Interviewer: The target is a helix-hairpin-helix DNA-binding motif class 1 domain-containing protein from Bacteroidota.

Target sequence: MLDNKEIIRQINLYAAVLELKGENEFRIRSYNNAVFSLERLEEPLFGKSLAELEKMPGIGKAIAAKIDEANREGMFHQLREALENFPPGVIDMLGIEGLGTKKVRILWQELGIEDTEQLLQACENNQIAELKGFGKKTQENIRQALLFRQASANKLHCDEAEVLAAQLEQYLRQTYPGIQLST

Starting binder: GKEEVIEILREVLERHPNFEDIKGLIEYFEKHYVEEGLEEVAEELKENPDNPYAVMDVFIEYFDKYGDR

This is the structural model for those sequences.
Amino acid sequence: MLDNKEIIRQINLYAAVLELKGENEFRIRSYNNAVFSLERLEEPLFGKSLAELEKMPGIGKAIAAKIDEANREGMFHQLREALENFPPGVIDMLGIEGLGTKKVRILWQELGIEDTEQLLQACENNQIAELKGFGKKTQENIRQALLFRQASANKLHCDEAEVLAAQLEQYLRQTYPGIQLST
Amino acid sequence: GKEEVIEILREVLERHPNFEDIKGLIEYFEKHYVEEGLEEVAEELKENPDNPYAVMDVFIEYFDKYGDR
Repeated sequence: MLDNKEIIRQINLYAAVLELKGENEFRIRSYNNAVFSLERLEEPLFGKSLAELEKMPGIGKAIAAKIDEANREGMFHQLREALENFPPGVIDMLGIEGLGTKKVRILWQELGIEDTEQLLQACENNQIAELKGFGKKTQENIRQALLFRQASANKLHCDEAEVLAAQLEQYLRQTYPGIQLST
Repeated sequence: GKEEVIEILREVLERHPNFEDIKGLIEYFEKHYVEEGLEEVAEELKENPDNPYAVMDVFIEYFDKYGDR
């Protein structure tokens, strides 16, 4: 079941991929306007028919069709196809704190950086600080975010099952007082 | 056609004068020679002309189809 945050995330991601590819700016703006409308909705998008979606404020036929498909398939096909044909490591860089699509596009197009490992190495070699729109502080912030992300991923990889089990146990105890759990 | 699309967009902009993306669309179509697909756009715009975000949605499909040209 997709919540509104996930639908909005998919549309934002698709717009970001279009921007990274250098697509027509009004194509990108059209998607950004759709996101603006979706962010102001208080009702769930899941469970609505295509006709119901089309009647919601600021939602038109194009976005309603994408939402309807995402509700049925988990993801609308244009996004799925874009991700299949796009370097996944470049998309991973969008998840780094302080990196928007504009900065990621510069890193990718001007330095050929295609993943977070290459980005970290470029930061350590002082290659980022000289780029337009970057500087020593921005480079260090990116480096620290990458190191934090790397440390967190290693921790989850090693203890993933234990952490998930602990989180579930905590949830169950808080939700159902008196529940007995075996380890 | 293009002339009709621009006329409708100008009417929407009159009702929503601070909607910068519609102003940008008008400028784009005034500069860019494109005739393909604009009759369909004009017909869709006539169906829902009052909300500027719904107006922008019409151009999602248009640019998805013709935006690489």

Designer: Every structure and outcome here is computed, with no binding measured.

Interviewer: The binder's Asp21 makes a salt bridge with target Arg29 and a hydrogen bond to Asn33. What does D21E do to predicted affinity?

Designer: It lowers it sharply. Glutamate still lies against both residues but makes neither bond, and the binder's Phe19 and Tyr53 lose packing. The extra carbon probably misplaces the charge. The starting design stays.

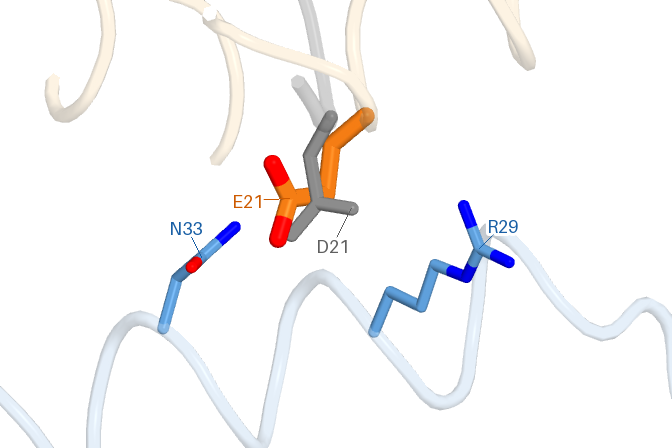
D21E beside target Arg29 and Asn33, with the old side chain gray, the new one orange and target residues blue. Each close-up shows one of several predicted models, with close polar atoms joined by dashes; the description keeps to bonds found in a majority of the models.

Interviewer: The binder's Asn51 grazes target Pro57 and Gly58, while Phe63 rests on target Asn24, Phe26 and Arg27. Does N51L/F63Y make a stronger predicted partner?

Designer: No, a much weaker one. Leu51 finds no lasting contact, and Tyr63 loses target Phe26. The added hydroxyl may fit poorly, but either mutation could be responsible.

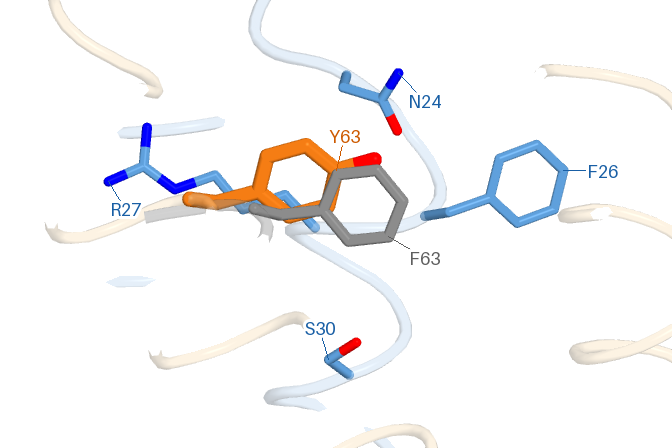
F63Y with target Asn24, Phe26 and Arg27.

Interviewer: The binder's Met56 packs against target Ser30 and Asn33. Its Asp64 pairs with target Arg27 and Lys66 and hydrogen-bonds to Tyr31. Would M56I/D64N tighten or loosen the modelled grip?

Designer: Loosen it greatly, leaving no reliable binding arrangement. Asparagine lacks the charge for salt bridges, and branched isoleucine lacks methionine's flexible reach. Either could matter.

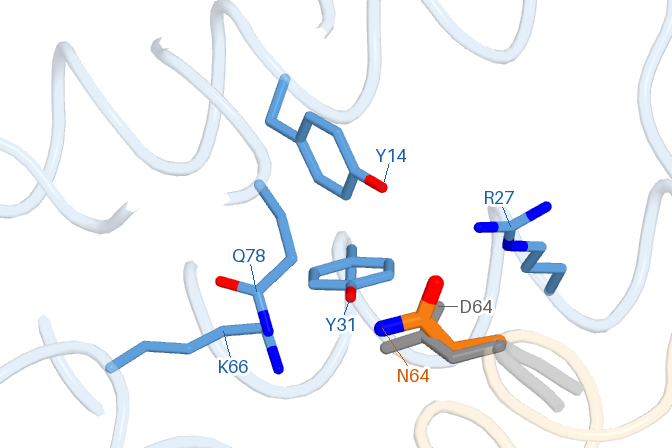
D64N overlaid on the earlier pose, near target Arg27, Tyr31 and Lys66.

Interviewer: True or false: N51Y/D64Q, at the binder's peripheral Asn51 and salt-bridging Asp64, is predicted to favor binding.

Designer: False; it strongly disfavors it, and the binder's placement becomes uncertain. Losing the charge is again a plausible cause, though the bulky tyrosine may contribute.

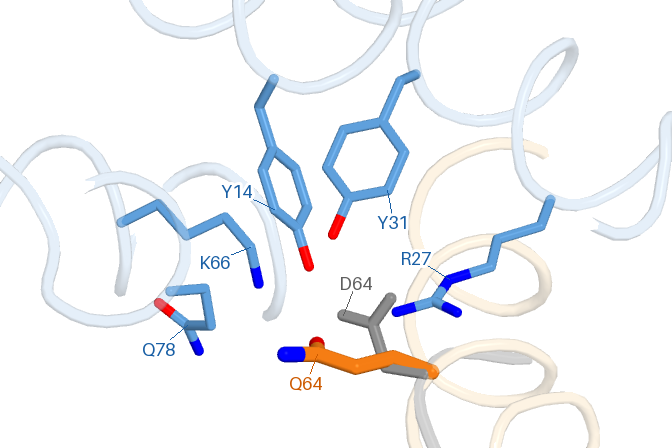
D64Q overlaid on the earlier pose, near target Arg27, Tyr31 and Lys66.

Interviewer: The binder's Phe59 only brushes target Ser30. Explain what N51F/F59G, which also replaces the lightly touching Asn51, does to predicted binding.

Designer: It impairs it severely. Neither new residue keeps a contact, and the binder's Tyr28, Met56 and Asp57 each lose one. Glycine may destabilize the binder's fourth helix, although its effect isn't isolated.

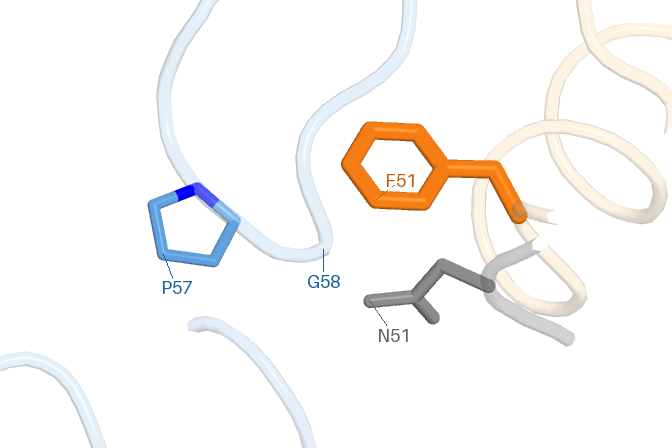
N51F near target Pro57 and Gly58.

Interviewer: What does F59Q alone, at that slight contact with target Ser30, do to predicted affinity?

Designer: It lowers it drastically, and no dependable pose emerges. So faint a contact can't explain that. I infer that the ring supports the binder's own core, which neither glutamine nor glycine would do well.

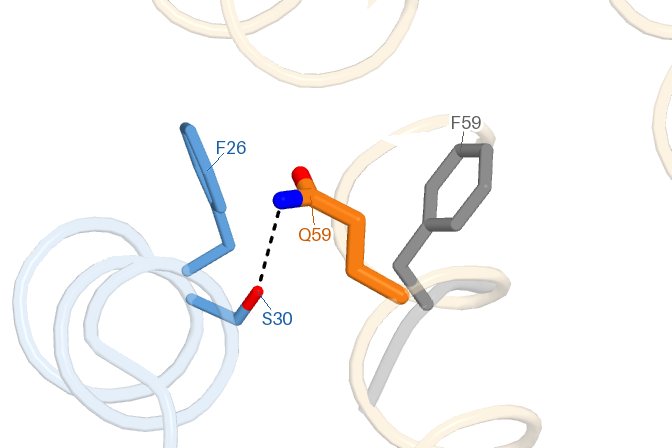
F59Q near target Phe26 and Ser30.

Interviewer: The binder's Glu44 just reaches target Lys61, and Gly67 skims target Asn24. Does E44R/G67P make a stronger predicted partner?

Designer: Yes, and it becomes the best design so far. Pro67 lightly touches target Glu23 and Arg27, and the binder's Arg69 gains a backbone hydrogen bond to target Asn24. Yet Arg44 sits near the like charge of Lys61, and the binder's Asp57 loses its bond to target Gly60. Proline may steady the tail, but the contacts don't settle which mutation helps.

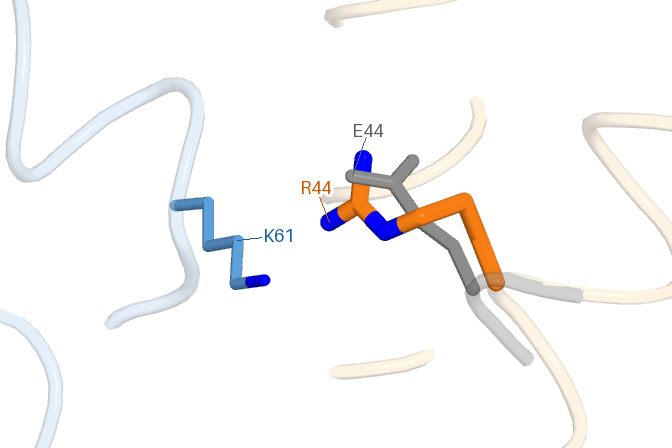
E44R beside target Lys61.

Interviewer: The binder's Ala54 has no consistent target contact. Would A54V tighten or loosen the modelled grip?

Designer: Tighten it. Valine packs against target Gly58, where the absence of a side chain leaves backbone exposed. Its extra methyl groups probably fill a small gap. The best design so far now carries E44R/A54V/G67P.

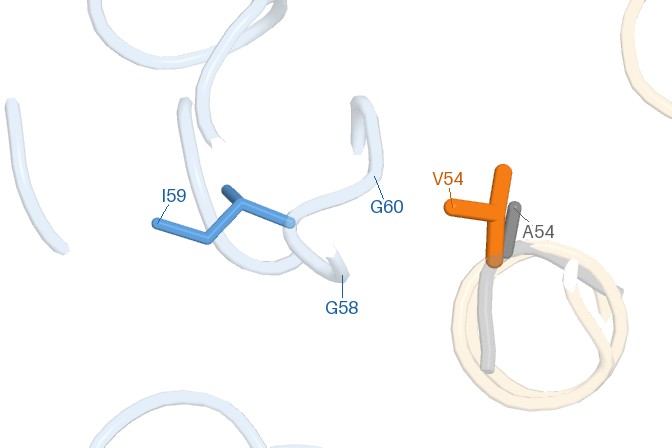
A54V beside target Gly58, Ile59 and Gly60.

Interviewer: The binder's Arg69 has that backbone hydrogen bond to target Asn24. True or false: R69N is predicted to favor binding.

Designer: False; binding is essentially unaffected, so arginine stays. Asn69 merely grazes Asn24, suggesting that this bond at the chain's end contributes little.

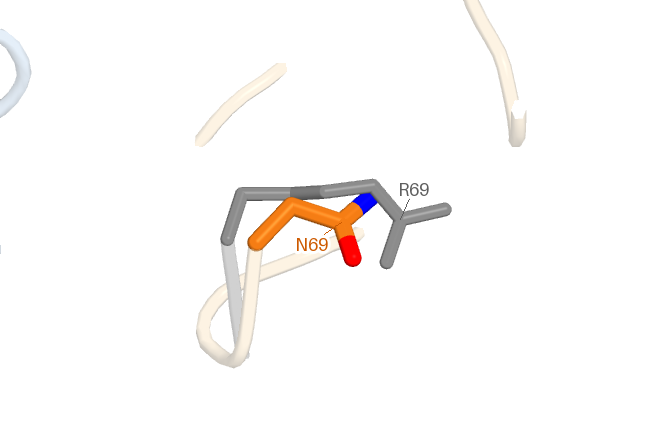
R69N, with no target residue close enough to draw.

Interviewer: The binder's Asn51 now brushes only target Gly58. Explain what N51D does to predicted binding.

Designer: It leaves it about the same. Aspartate hydrogen-bonds to the Gly58 backbone, and the binder's Tyr53 gains packing there. An exposed bond may do little more than replace one to water. The mutation isn't kept.

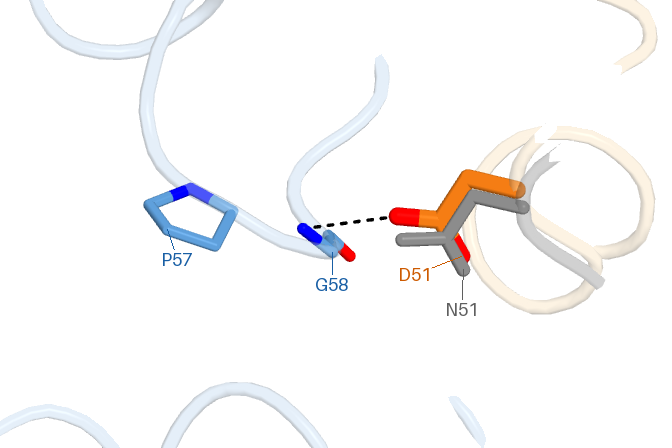
N51D near target Pro57 and Gly58.

Interviewer: The binder's Gly24 skims target Phe26. Its Asp64 bonds with target Arg27, Lys66, Tyr31 and now Gln78. What does G24W/D64L do to predicted affinity?

Designer: It lowers it steeply, with no trustworthy pose. Leucine can't satisfy those polar partners, and tryptophan may crowd the interface. Every variant replacing Asp64 has fared badly, but each carries a second mutation.

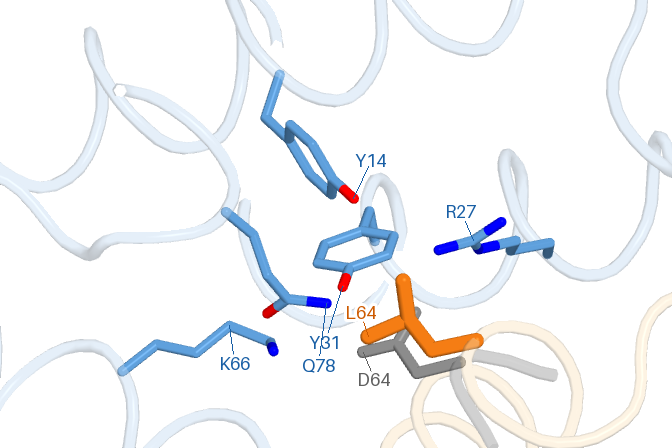
D64L overlaid on the earlier pose, near target Arg27, Tyr31, Lys66 and Gln78.

Interviewer: Does G24D, at that same light contact with target Phe26, make a stronger predicted partner?

Designer: No, an equivalent one, so glycine stays. Aspartate packs against Phe26 and forms a salt bridge with target Arg29. That arginine already pairs with the binder's Asp21, so a second acid may add little.

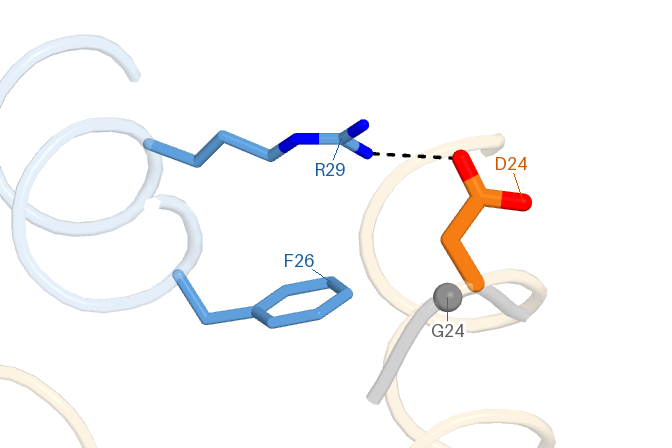
G24D with target Phe26 and Arg29.

Interviewer: The binder's Asp57 lies against target Gly60 and Ala62 and hydrogen-bonds to the backbone of Lys61, Ala62 and Ile63. Would D57S tighten or loosen the modelled grip?

Designer: Loosen it considerably. Serine only grazes target residues 58 to 60. The salt bridge from the binder's Glu47 to Lys61 also goes, as does Val54's packing. A carboxylate suits the free backbone NH groups at the start of a helix, and serine is probably too short and lacks the charge.

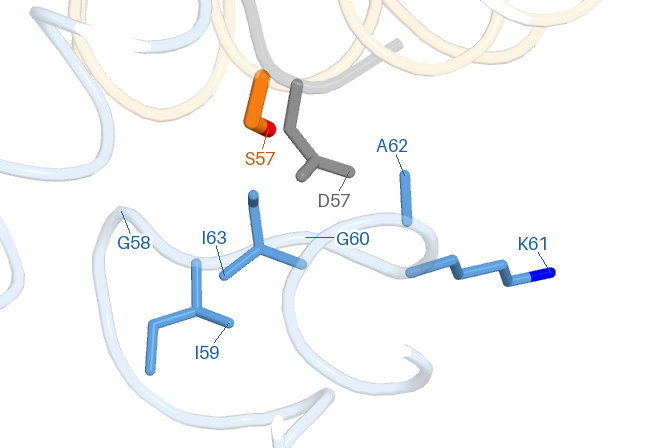
D57S beside the target stretch from Gly58 to Ile63.

Interviewer: Back at the binder's Gly24, which just touches target Phe26, true or false: G24E is predicted to favor binding.

Designer: False; binding is much the same, and it isn't adopted. Glutamate reaches Phe26 and pairs with Arg29, but also nears the target's negative Glu25. Neither acid helps, which again suggests that Arg29 is already well served.

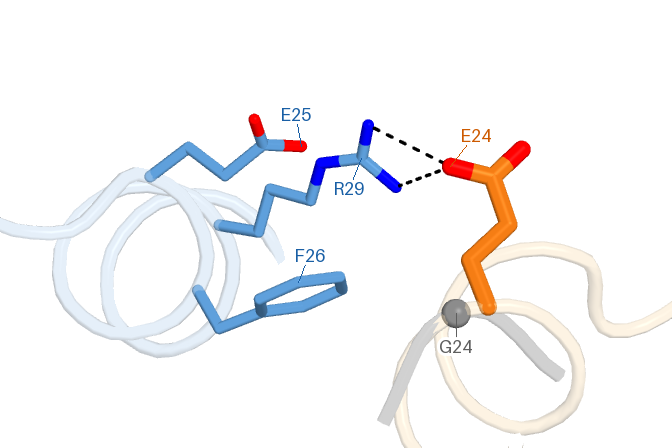
G24E with target Glu25, Phe26 and Arg29.

Interviewer: The binder's Tyr28 packs on target Phe26 and Asn24, and hydrogen-bonds to the latter. Explain what Y28F does to predicted binding.

Designer: It leaves it roughly unchanged. Phenylalanine keeps Phe26 and gives up Asn24, so the hydroxyl seems dispensable. With no gain, tyrosine stays.

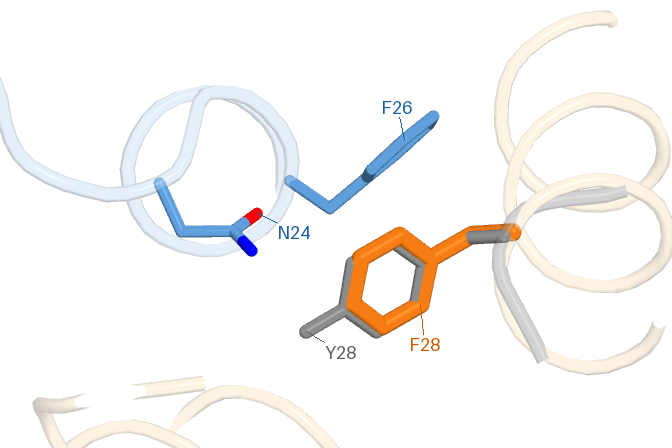
Y28F with target Asn24 and Phe26.

Interviewer: The binder's Phe19 rests on target Asn33. What does F19I/Y28H, which also changes the ring against target Asn24 and Phe26, do to predicted affinity?

Designer: It lowers it substantially. Ile19 loses Asn33, and His28 keeps only Phe26. Since Y28F tolerates losing Asn24, I suspect the missing Phe19 ring or histidine's smaller, more polar one.

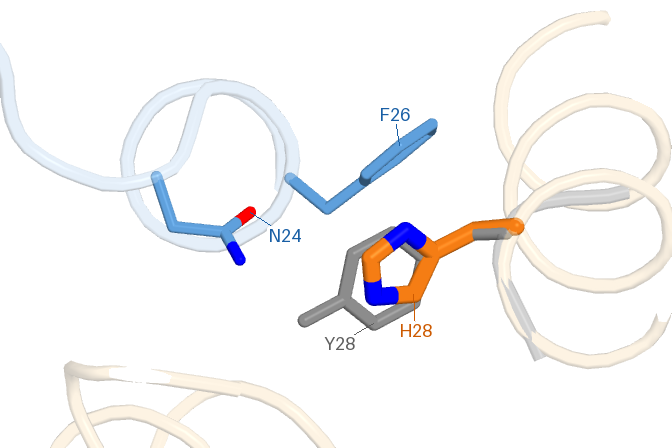
Y28H with target Asn24 and Phe26.

Interviewer: Does N51S, where the binder's asparagine brushes target Gly58, make a stronger predicted partner?

Designer: No, a comparable one, and it isn't kept. Serine touches Gly58 just as faintly. Small polar residues seem interchangeable in this loop position.

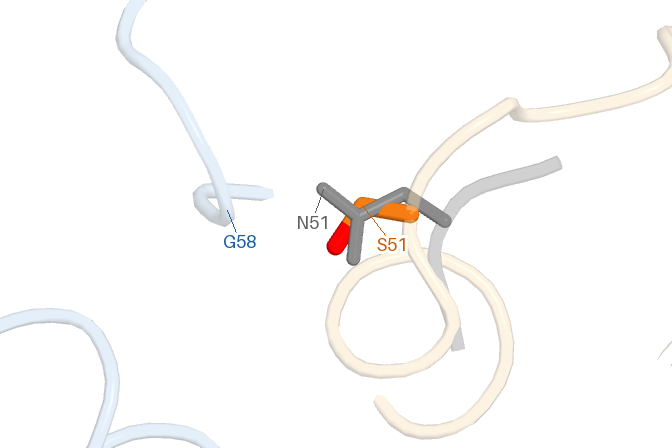
N51S near target Gly58.

Interviewer: The binder's Asp21 bonds with target Arg29 and Asn33, and its Asp57 with the backbone of target residues 61 to 63. Would D21G/D57S tighten or loosen the modelled grip?

Designer: Loosen it greatly, leaving no convincing pose. D57S is damaging alone, and glycine presumably removes a second anchor, though its share is unknown.

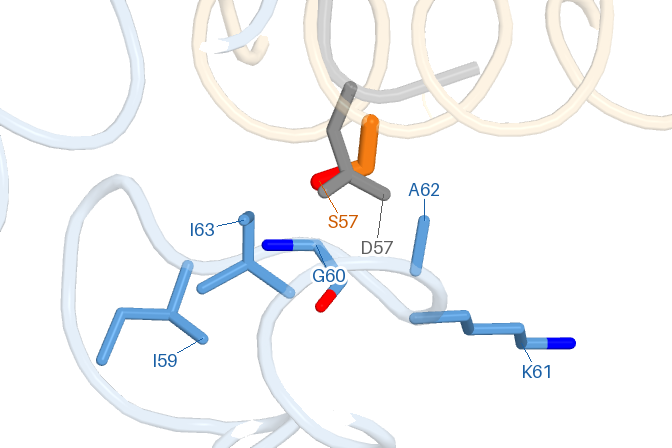
D57S overlaid on the earlier pose, beside target Ile59 to Ile63.

Interviewer: Which design is best overall?

Designer: The one carrying E44R/A54V/G67P, which has a confidently modelled interface and is predicted to bind better than the start.

Final binder: GKEEVIEILREVLERHPNFEDIKGLIEYFEKHYVEEGLEEVAERLKENPDNPYVVMDVFIEYFDKYPDR

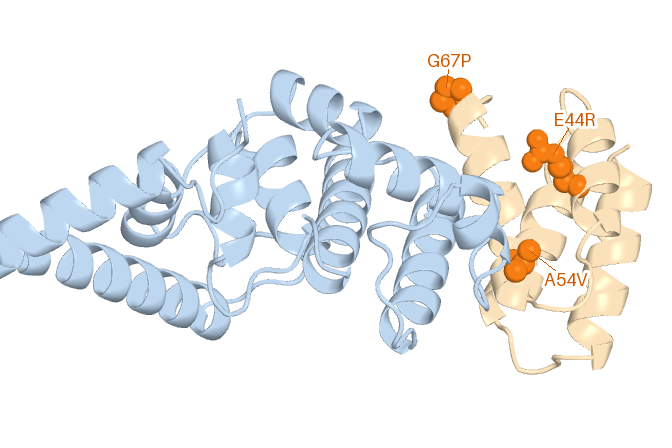
The final complex, with the target pale blue, the binder pale orange and the changed side chains as orange spheres.

Interviewer: What does this target want from a binder?

Designer: The predictions favor well-placed aspartates. Binder Asp57 meets the backbone of target residues 61 to 63, and Asp21 meets Arg29 and Asn33. Asp64, facing target Arg27, Lys66 and Tyr31, looks important too, though it is never changed alone.

Around them, the models favor small hydrophobic Val54 against target Gly58, and tyrosine or phenylalanine at binder position 28 against target Phe26. The binder's Phe19, Leu25, Tyr53, Met56, Ile60 and Phe63 supply further packing, though their individual importance is untested. Arg44 and Pro67 are favored as a pair.

The predictions argue against lengthening Asp21, shortening Asp57 or replacing Phe59, which probably supports the fold. Extra polar bonds at binder positions 24 and 51 bring no predicted gain.